The target is a bacterial protein of the aspartate/glutamate racemase family, or possibly one domain of it.

Target sequence: MMLKGGYTNYGQQIGVLMLDTIFPRPAGDIGNALSYDFPVRYKTVKGAHATRIMGNNPDPKLIEPFIEAARELEAEGVRAITTSCGFLGPFQKDIAAAVNIPVFTSSLMQAPIIHAMLAPGKVIGVFTERAHHMNDAHFKGVGWSSDVIPVQVQGMKQNAEFPQTYIEGRDYLDTEVLKEEMLEMTREFMASCENPGAILFECTNMCPFSSYVAAESGLPVFDINTLINTFYLAANPRRYL

Starting binder, a 66-residue minibinder: NIILDILYDIYDVLEYLRILRNRAEHYGDEDDEDVRLYVELFGSEESKEAIDELYEEVANLINAMT

Co-folded model of the target and the binder:
Amino acid sequence: MMLKGGYTNYGQQIGVLMLDTIFPRPAGDIGNALSYDFPVRYKTVKGAHATRIMGNNPDPKLIEPFIEAARELEAEGVRAITTSCGFLGPFQKDIAAAVNIPVFTSSLMQAPIIHAMLAPGKVIGVFTERAHHMNDAHFKGVGWSSDVIPVQVQGMKQNAEFPQTYIEGRDYLDTEVLKEEMLEMTREFMASCENPGAILFECTNMCPFSSYVAAESGLPVFDINTLINTFYLAANPRRYL
Amino acid sequence: NIILDILYDIYDVLEYLRILRNRAEHYGDEDDEDVRLYVELFGSEESKEAIDELYEEVANLINAMT
Repeated sequence: MMLKGGYTNYGQQIGVLMLDTIFPRPAGDIGNALSYDFPVRYKTVKGAHATRIMGNNPDPKLIEPFIEAARELEAEGVRAITTSCGFLGPFQKDIAAAVNIPVFTSSLMQAPIIHAMLAPGKVIGVFTERAHHMNDAHFKGVGWSSDVIPVQVQGMKQNAEFPQTYIEGRDYLDTEVLKEEMLEMTREFMASCENPGAILFECTNMCPFSSYVAAESGLPVFDINTLINTFYLAANPRRYL
Repeated sequence: NIILDILYDIYDVLEYLRILRNRAEHYGDEDDEDVRLYVELFGSEESKEAIDELYEEVANLINAMT
């Protein structure tokens, strides 16, 4: 078999643009390589702190650092690029235009497919740490709006341990405390949403808890890992014959 | 609700100050202008305690309204 070179390293499927963080990342978190059955490659965007990204709009001064990091990942032979923060949807078009491989900045990109699967009038619960930081610019950045797709944005209590860990940047966490906060958020969503059909995690730090949220709600849970694994399967189809 | 919007703005400022404190205490961010200003203006133990007290009170008000 003839093999063609051009890279130093081979087999990395997904390149991940990482926010500049110090908090622990258990298995299931995008920043933990043990979350995947295939090689991933990480690139930390230095200076990309949550405060520059969350809120009404990401700091536009981060666009060029993210593009440069994306080009470095492409040059190293990754097959697609994703990010560690679902609030980067407004950068989707800029990053995708700068490279020649697929880019999916946010789990929120899944909402149109989820919506198409659901019976009319079903609502997607968009789970995020701070509901008041999320707006339609994040949705429009990835190709849809709440005018077309019914969503209910669900946040956590303002002083919950979860946002204190991941937004405020602690270097420790208790997985049992965070699990219970995810379950409380799920119960609040189920109690307040009239016609819930699916749950979609904006925040990549929620992924380790997806199975508990699915069991608690009885709903399918979509997160950045469902999108990553979908791309992996599309890029690496099983051989049936 | 305009009052809730004001509370969120106040909370976001208090949260930002606590983020700068954490960055100052964990080393490696001393080059950031906001971190340096935080240490200069709010780095005393009295300021840390006041920020944390306001943070919790504003959080409780928001939680009660939502």

The site combines target loop residues, including Arg130, Lys157, Gln158 and Asn159, with helical ones, including Thr51, His132, His133, Gln164, Ile167 and Glu168. The binder meets it with helices 1 and 3. Each step makes swaps in the best binder so far, called the baseline. All structures and binding outcomes here are computer predictions, not measurements.

## Step 1: positions 8 and 18

The binder with tyrosine 8 to methionine and arginine 18 to proline is predicted to underperform the baseline, which stays. Met8 still touches target His132, but Pro18 loses arginine's hydrogen bond to target Gln164 and salt bridge with Glu168. Proline also disrupts helices, making it the likelier cause, though neither swap is tested alone.

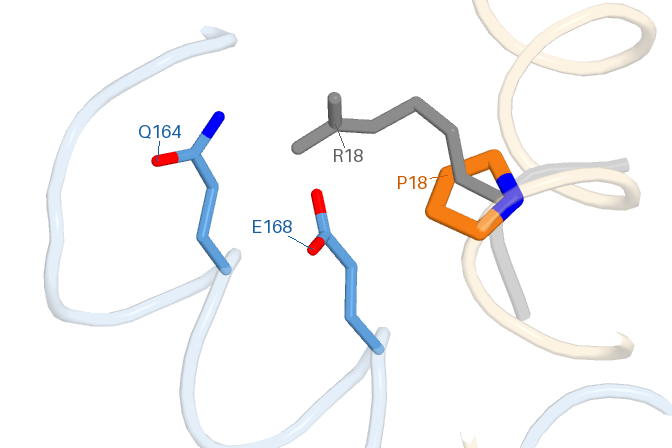
Arginine 18 to proline near target Gln164 and Glu168, with the old side chain gray, the new one orange and target residues blue. These views use one predicted model apiece and draw its polar contacts as dashes; the description keeps to bonds found in a majority of the models.

## Step 2: position 16

If tyrosine 16 to tryptophan is made, the binder is expected to bind about equally well. Either ring rests against target Thr51, so the extra bulk apparently adds little. Tyrosine stays.

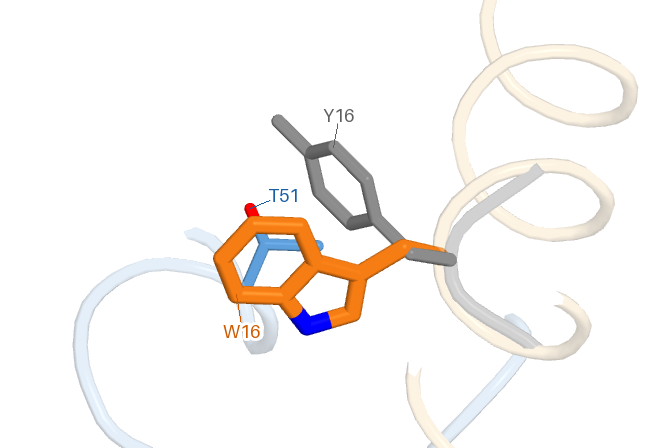
Tyrosine 16 to tryptophan beside target Thr51.

## Step 3: positions 3 and 22

The predicted verdict on isoleucine 3 to glutamate with asparagine 22 to arginine is improved binding. Position 3 makes no lasting target contact either way. Arg22 keeps the hydrogen bond to the backbone of target Glu168 and reaches Gly169 and Arg170. That reach may outweigh the repulsion between arginines, although the swaps' effects cannot be separated. Both enter the baseline.

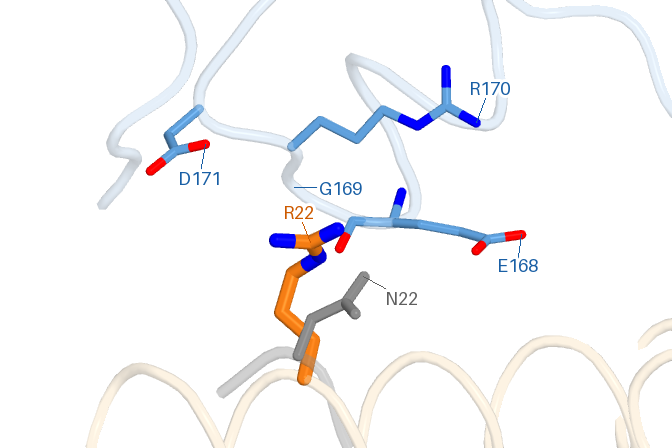
Asparagine 22 to arginine near target Glu168, Gly169 and Arg170.

## Step 4: position 23

After arginine 23 to tyrosine, the binder shows roughly the baseline's predicted affinity. Both side chains only graze target His49, so the ring seems to find little to grip. Arginine stays.

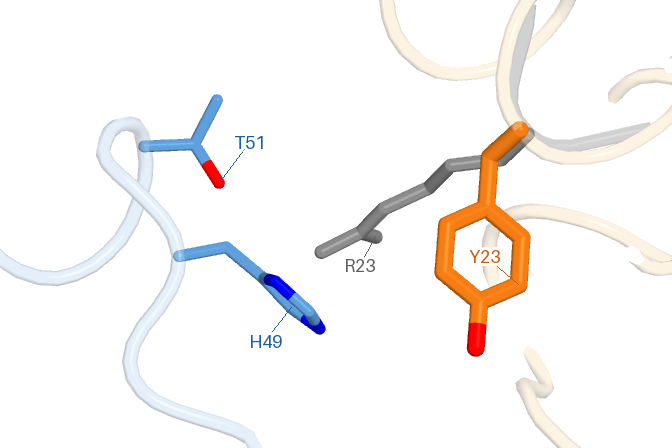
Arginine 23 to tyrosine near target His49 and Thr51.

## Step 5: position 63

The binder with asparagine 63 to serine is modelled as binding less well than the baseline. On helix 3, asparagine lies against target Lys157 and hydrogen-bonds to Asn159 and the backbone of Gln158. Serine holds none of these contacts, probably because it is too short. Asparagine stays.

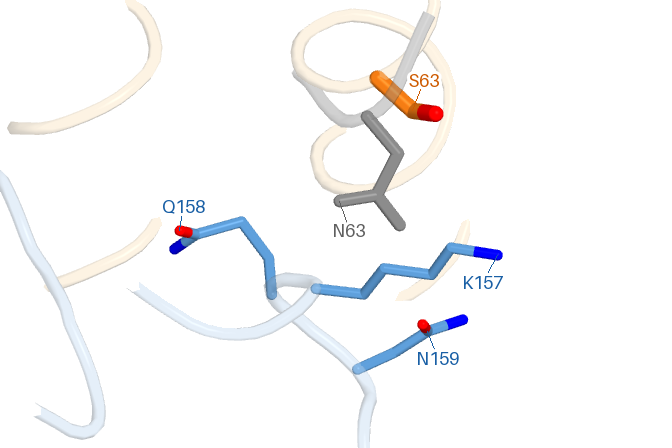
Asparagine 63 to serine beside target Lys157, Gln158 and Asn159.

## Step 6: position 15

If glutamate 15 to aspartate is made, predicted binding stays about the same. The shorter acid stops packing against target Glu168 but keeps the salt bridge with Arg130, suggesting that charge matters more than length here. The baseline keeps glutamate.

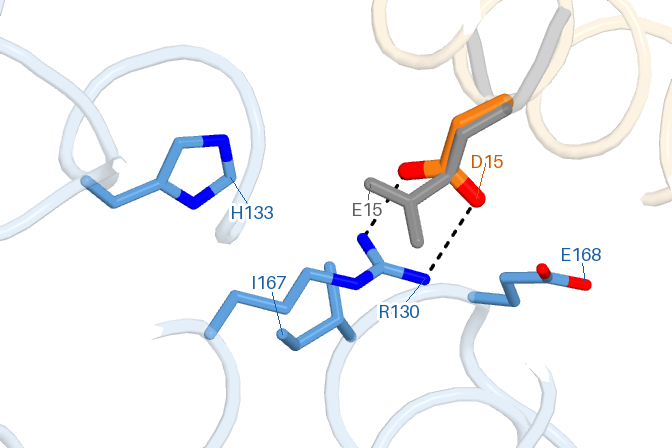
Glutamate 15 to aspartate near target Arg130 and Glu168.

## Step 7: position 11

The computed verdict on tyrosine 11 to asparagine is essentially unchanged binding. Tyrosine packs against target Arg130 and Gln158, hydrogen-bonding to the former and to the latter's backbone. Asparagine manages only a hydrogen bond to Gln158, but binder Tyr55 gains contacts with that loop, perhaps compensating. The swap is not kept.

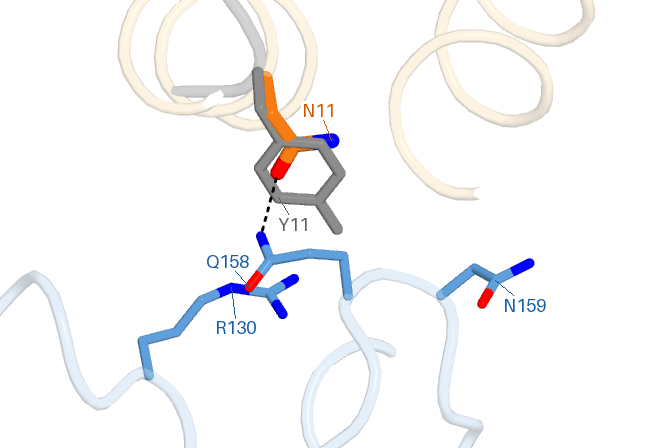
Tyrosine 11 to asparagine near target Arg130, Gln158 and Asn159.

## Step 8: positions 15 and 56

After glutamate 15 to methionine and glutamate 56 to alanine, the binder shows a predicted loss in affinity. Met15 touches target His133 and Glu168 but cannot form the salt bridge with Arg130, while Ala56 gives up a hydrogen bond to target Asn159. Either loss could be responsible, and both glutamates stay.

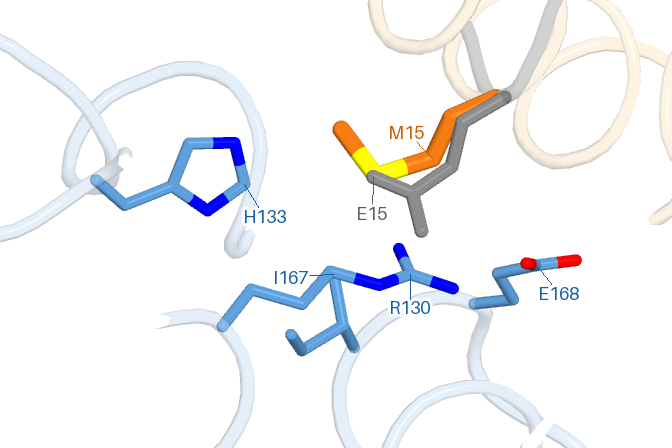
Glutamate 15 to methionine among target Arg130, His133 and Glu168.

## Step 9: position 55

The binder with tyrosine 55 to tryptophan is predicted to outbind the baseline. This helix 3 residue loses its hydrogen bond to target Glu168, but now lies against Asn159 as well as Gln164. A broad ring can pack well against flat amide groups, which plausibly repays the lost bond. Trp55 joins the baseline.

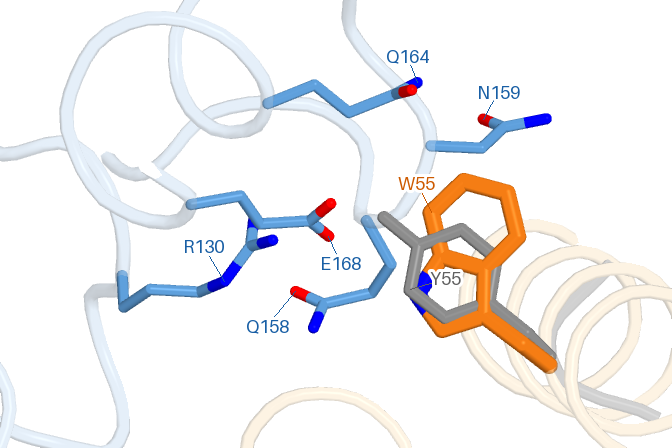
Tyrosine 55 to tryptophan near target Asn159, Gln164 and Glu168.

## Step 10: positions 16 and 59

If tyrosine 16 to phenylalanine and alanine 59 to leucine are made, the binder is expected to bind far worse. Phe16 still meets target Thr51, and Leu59 still meets Gln158 and Asn159. However, binder Tyr11 and Arg18 lose their hydrogen bonds to target Gln158 and Gln164, respectively. Leucine may be wedging the surfaces apart, though it is not tested alone. Neither swap is kept.

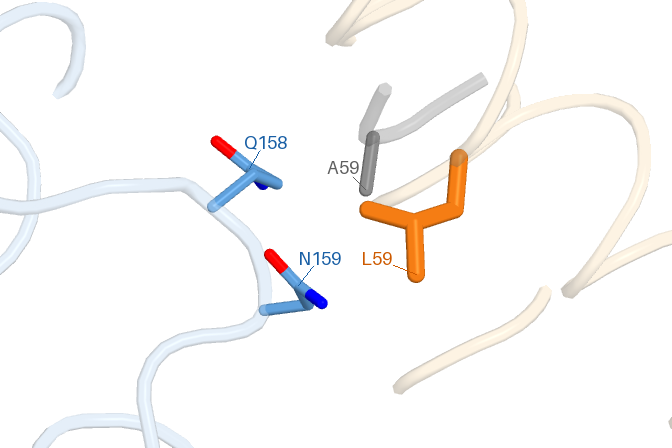
Alanine 59 to leucine beside target Gln158 and Asn159.

## Step 11: position 55

The predicted verdict on tryptophan 55 to arginine is greatly reduced binding. Arginine gains a salt bridge with target Glu168, but loses the packing on Asn159 and brings positive charge close to Arg130. The new bridge apparently cannot offset that repulsion and the missing ring. Tryptophan stays.

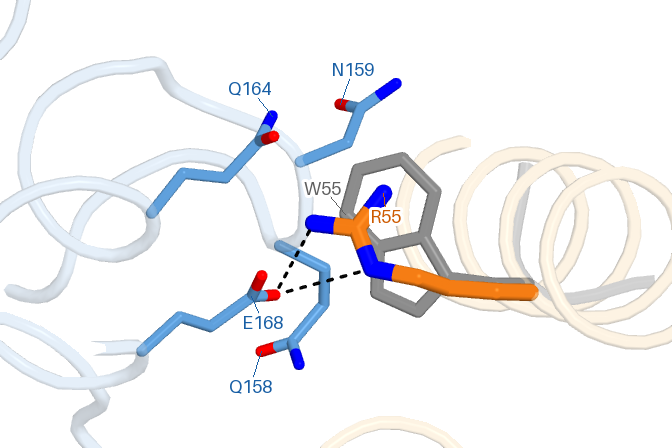
Tryptophan 55 to arginine near target Asn159, Gln164 and Glu168.

## Step 12: position 23

After arginine 23 to glutamine, predicted affinity is about level with the baseline. Glutamine touches target His49, as arginine now does, and adds a hydrogen bond to Thr51 with no evident benefit. The position seems tolerant, and arginine stays.

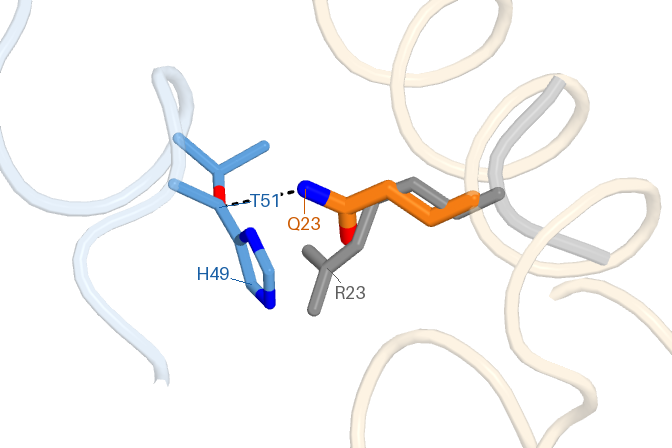
Arginine 23 to glutamine beside target His49 and Thr51.

## Step 13: position 11

The binder with tyrosine 11 to phenylalanine outbinds the baseline in the predictions. The ring still packs against target Arg130 and Gln158 without tyrosine's hydrogen bonds, and binder Glu15 gains contact with target Ile167. Perhaps those bonds did not repay the cost of stripping water from the hydroxyl. Phe11 is carried forward.

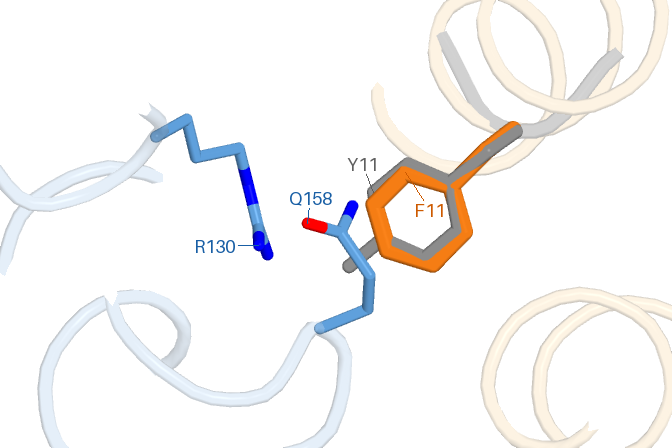
Tyrosine 11 to phenylalanine beside target Arg130 and Gln158.

## Step 14: position 11

If phenylalanine 11 to proline is made, the binder is expected to bind much more weakly. Proline touches target Gln158 but not Arg130. Asparagine lost that contact too without a penalty, so distortion of helix 1 is the likelier explanation. Phenylalanine stays.

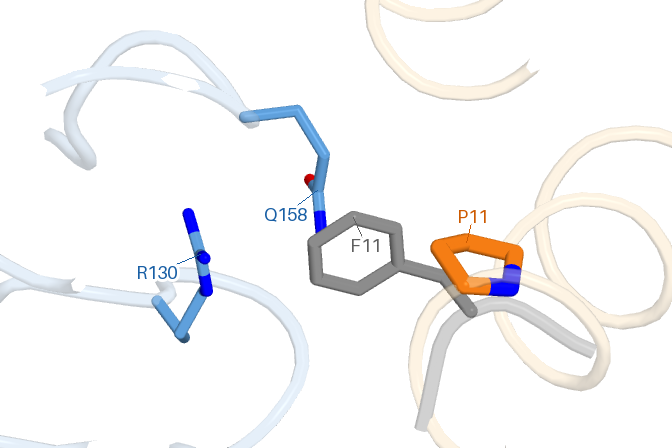
Phenylalanine 11 to proline near target Arg130 and Gln158.

## Step 15: positions 15 and 23

The computed verdict on glutamate 15 to arginine with arginine 23 to methionine is sharply reduced binding. Arg15 replaces the salt bridge to target Arg130 with a like charge. Met23 only brushes target His49 and lacks the hydrogen bond Arg23 now makes to Thr51. Since position 23 tolerates other swaps, the charge reversal is the main suspect. Both are dropped.

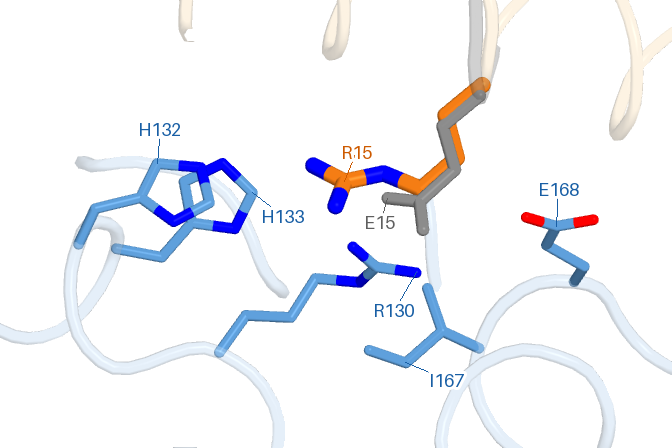
Glutamate 15 to arginine among target Arg130, Ile167 and Glu168.

## Step 16: position 15

After glutamate 15 to lysine, the binder shows a large predicted loss in affinity. Lysine hydrogen-bonds to target His133 and touches Glu168, but places positive charge beside Arg130, where the salt bridge was. This lone swap supports the inference that position 15 needs to complement Arg130, despite the acidic Glu168 nearby. Glutamate stays.

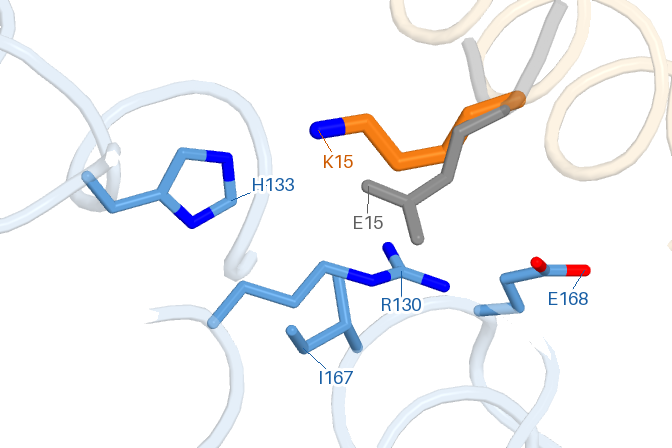
Glutamate 15 to lysine among target Arg130, His133 and Glu168.

## The resulting design

The best design is the baseline from step 13, carrying Glu3, Phe11, Arg22 and Trp55. It is predicted to bind far better than the start, with a confidently modelled interface.

Final sequence: NIELDILYDIFDVLEYLRILRRRAEHYGDEDDEDVRLYVELFGSEESKEAIDELWEEVANLINAMT

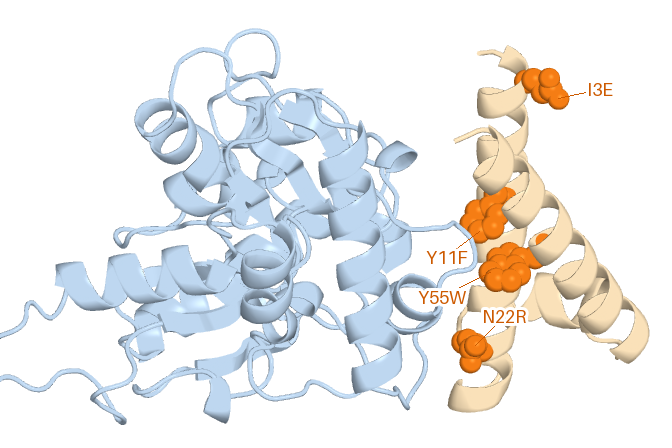
The final complex, with the target pale blue, the binder pale orange and side chains that differ from the start as orange spheres.

On helix 1, the predictions favor an acid at position 15 facing target Arg130, and phenylalanine at 11 against Arg130 and Gln158. They also favor arginines at 18 and 22, which form salt bridges with target Glu168, although that evidence comes from paired swaps. Either tyrosine or tryptophan serves at 16, and position 23 is permissive. Binder Asp12, against target His132 and His133, and Ile19, against Thr51, Ile167 and Glu168, also contribute contacts but remain untested.

On helix 3, the predictions favor tryptophan at 55 over target Asn159 and Gln164, and asparagine at 63 to hydrogen-bond with the loop holding Gln158 and Asn159. More tentatively, they favor glutamate at 56 and a small residue at 59. They argue against proline within helix 1, shortening the side chain at 63, and positive charge at 15 or 55, close to target Arg130.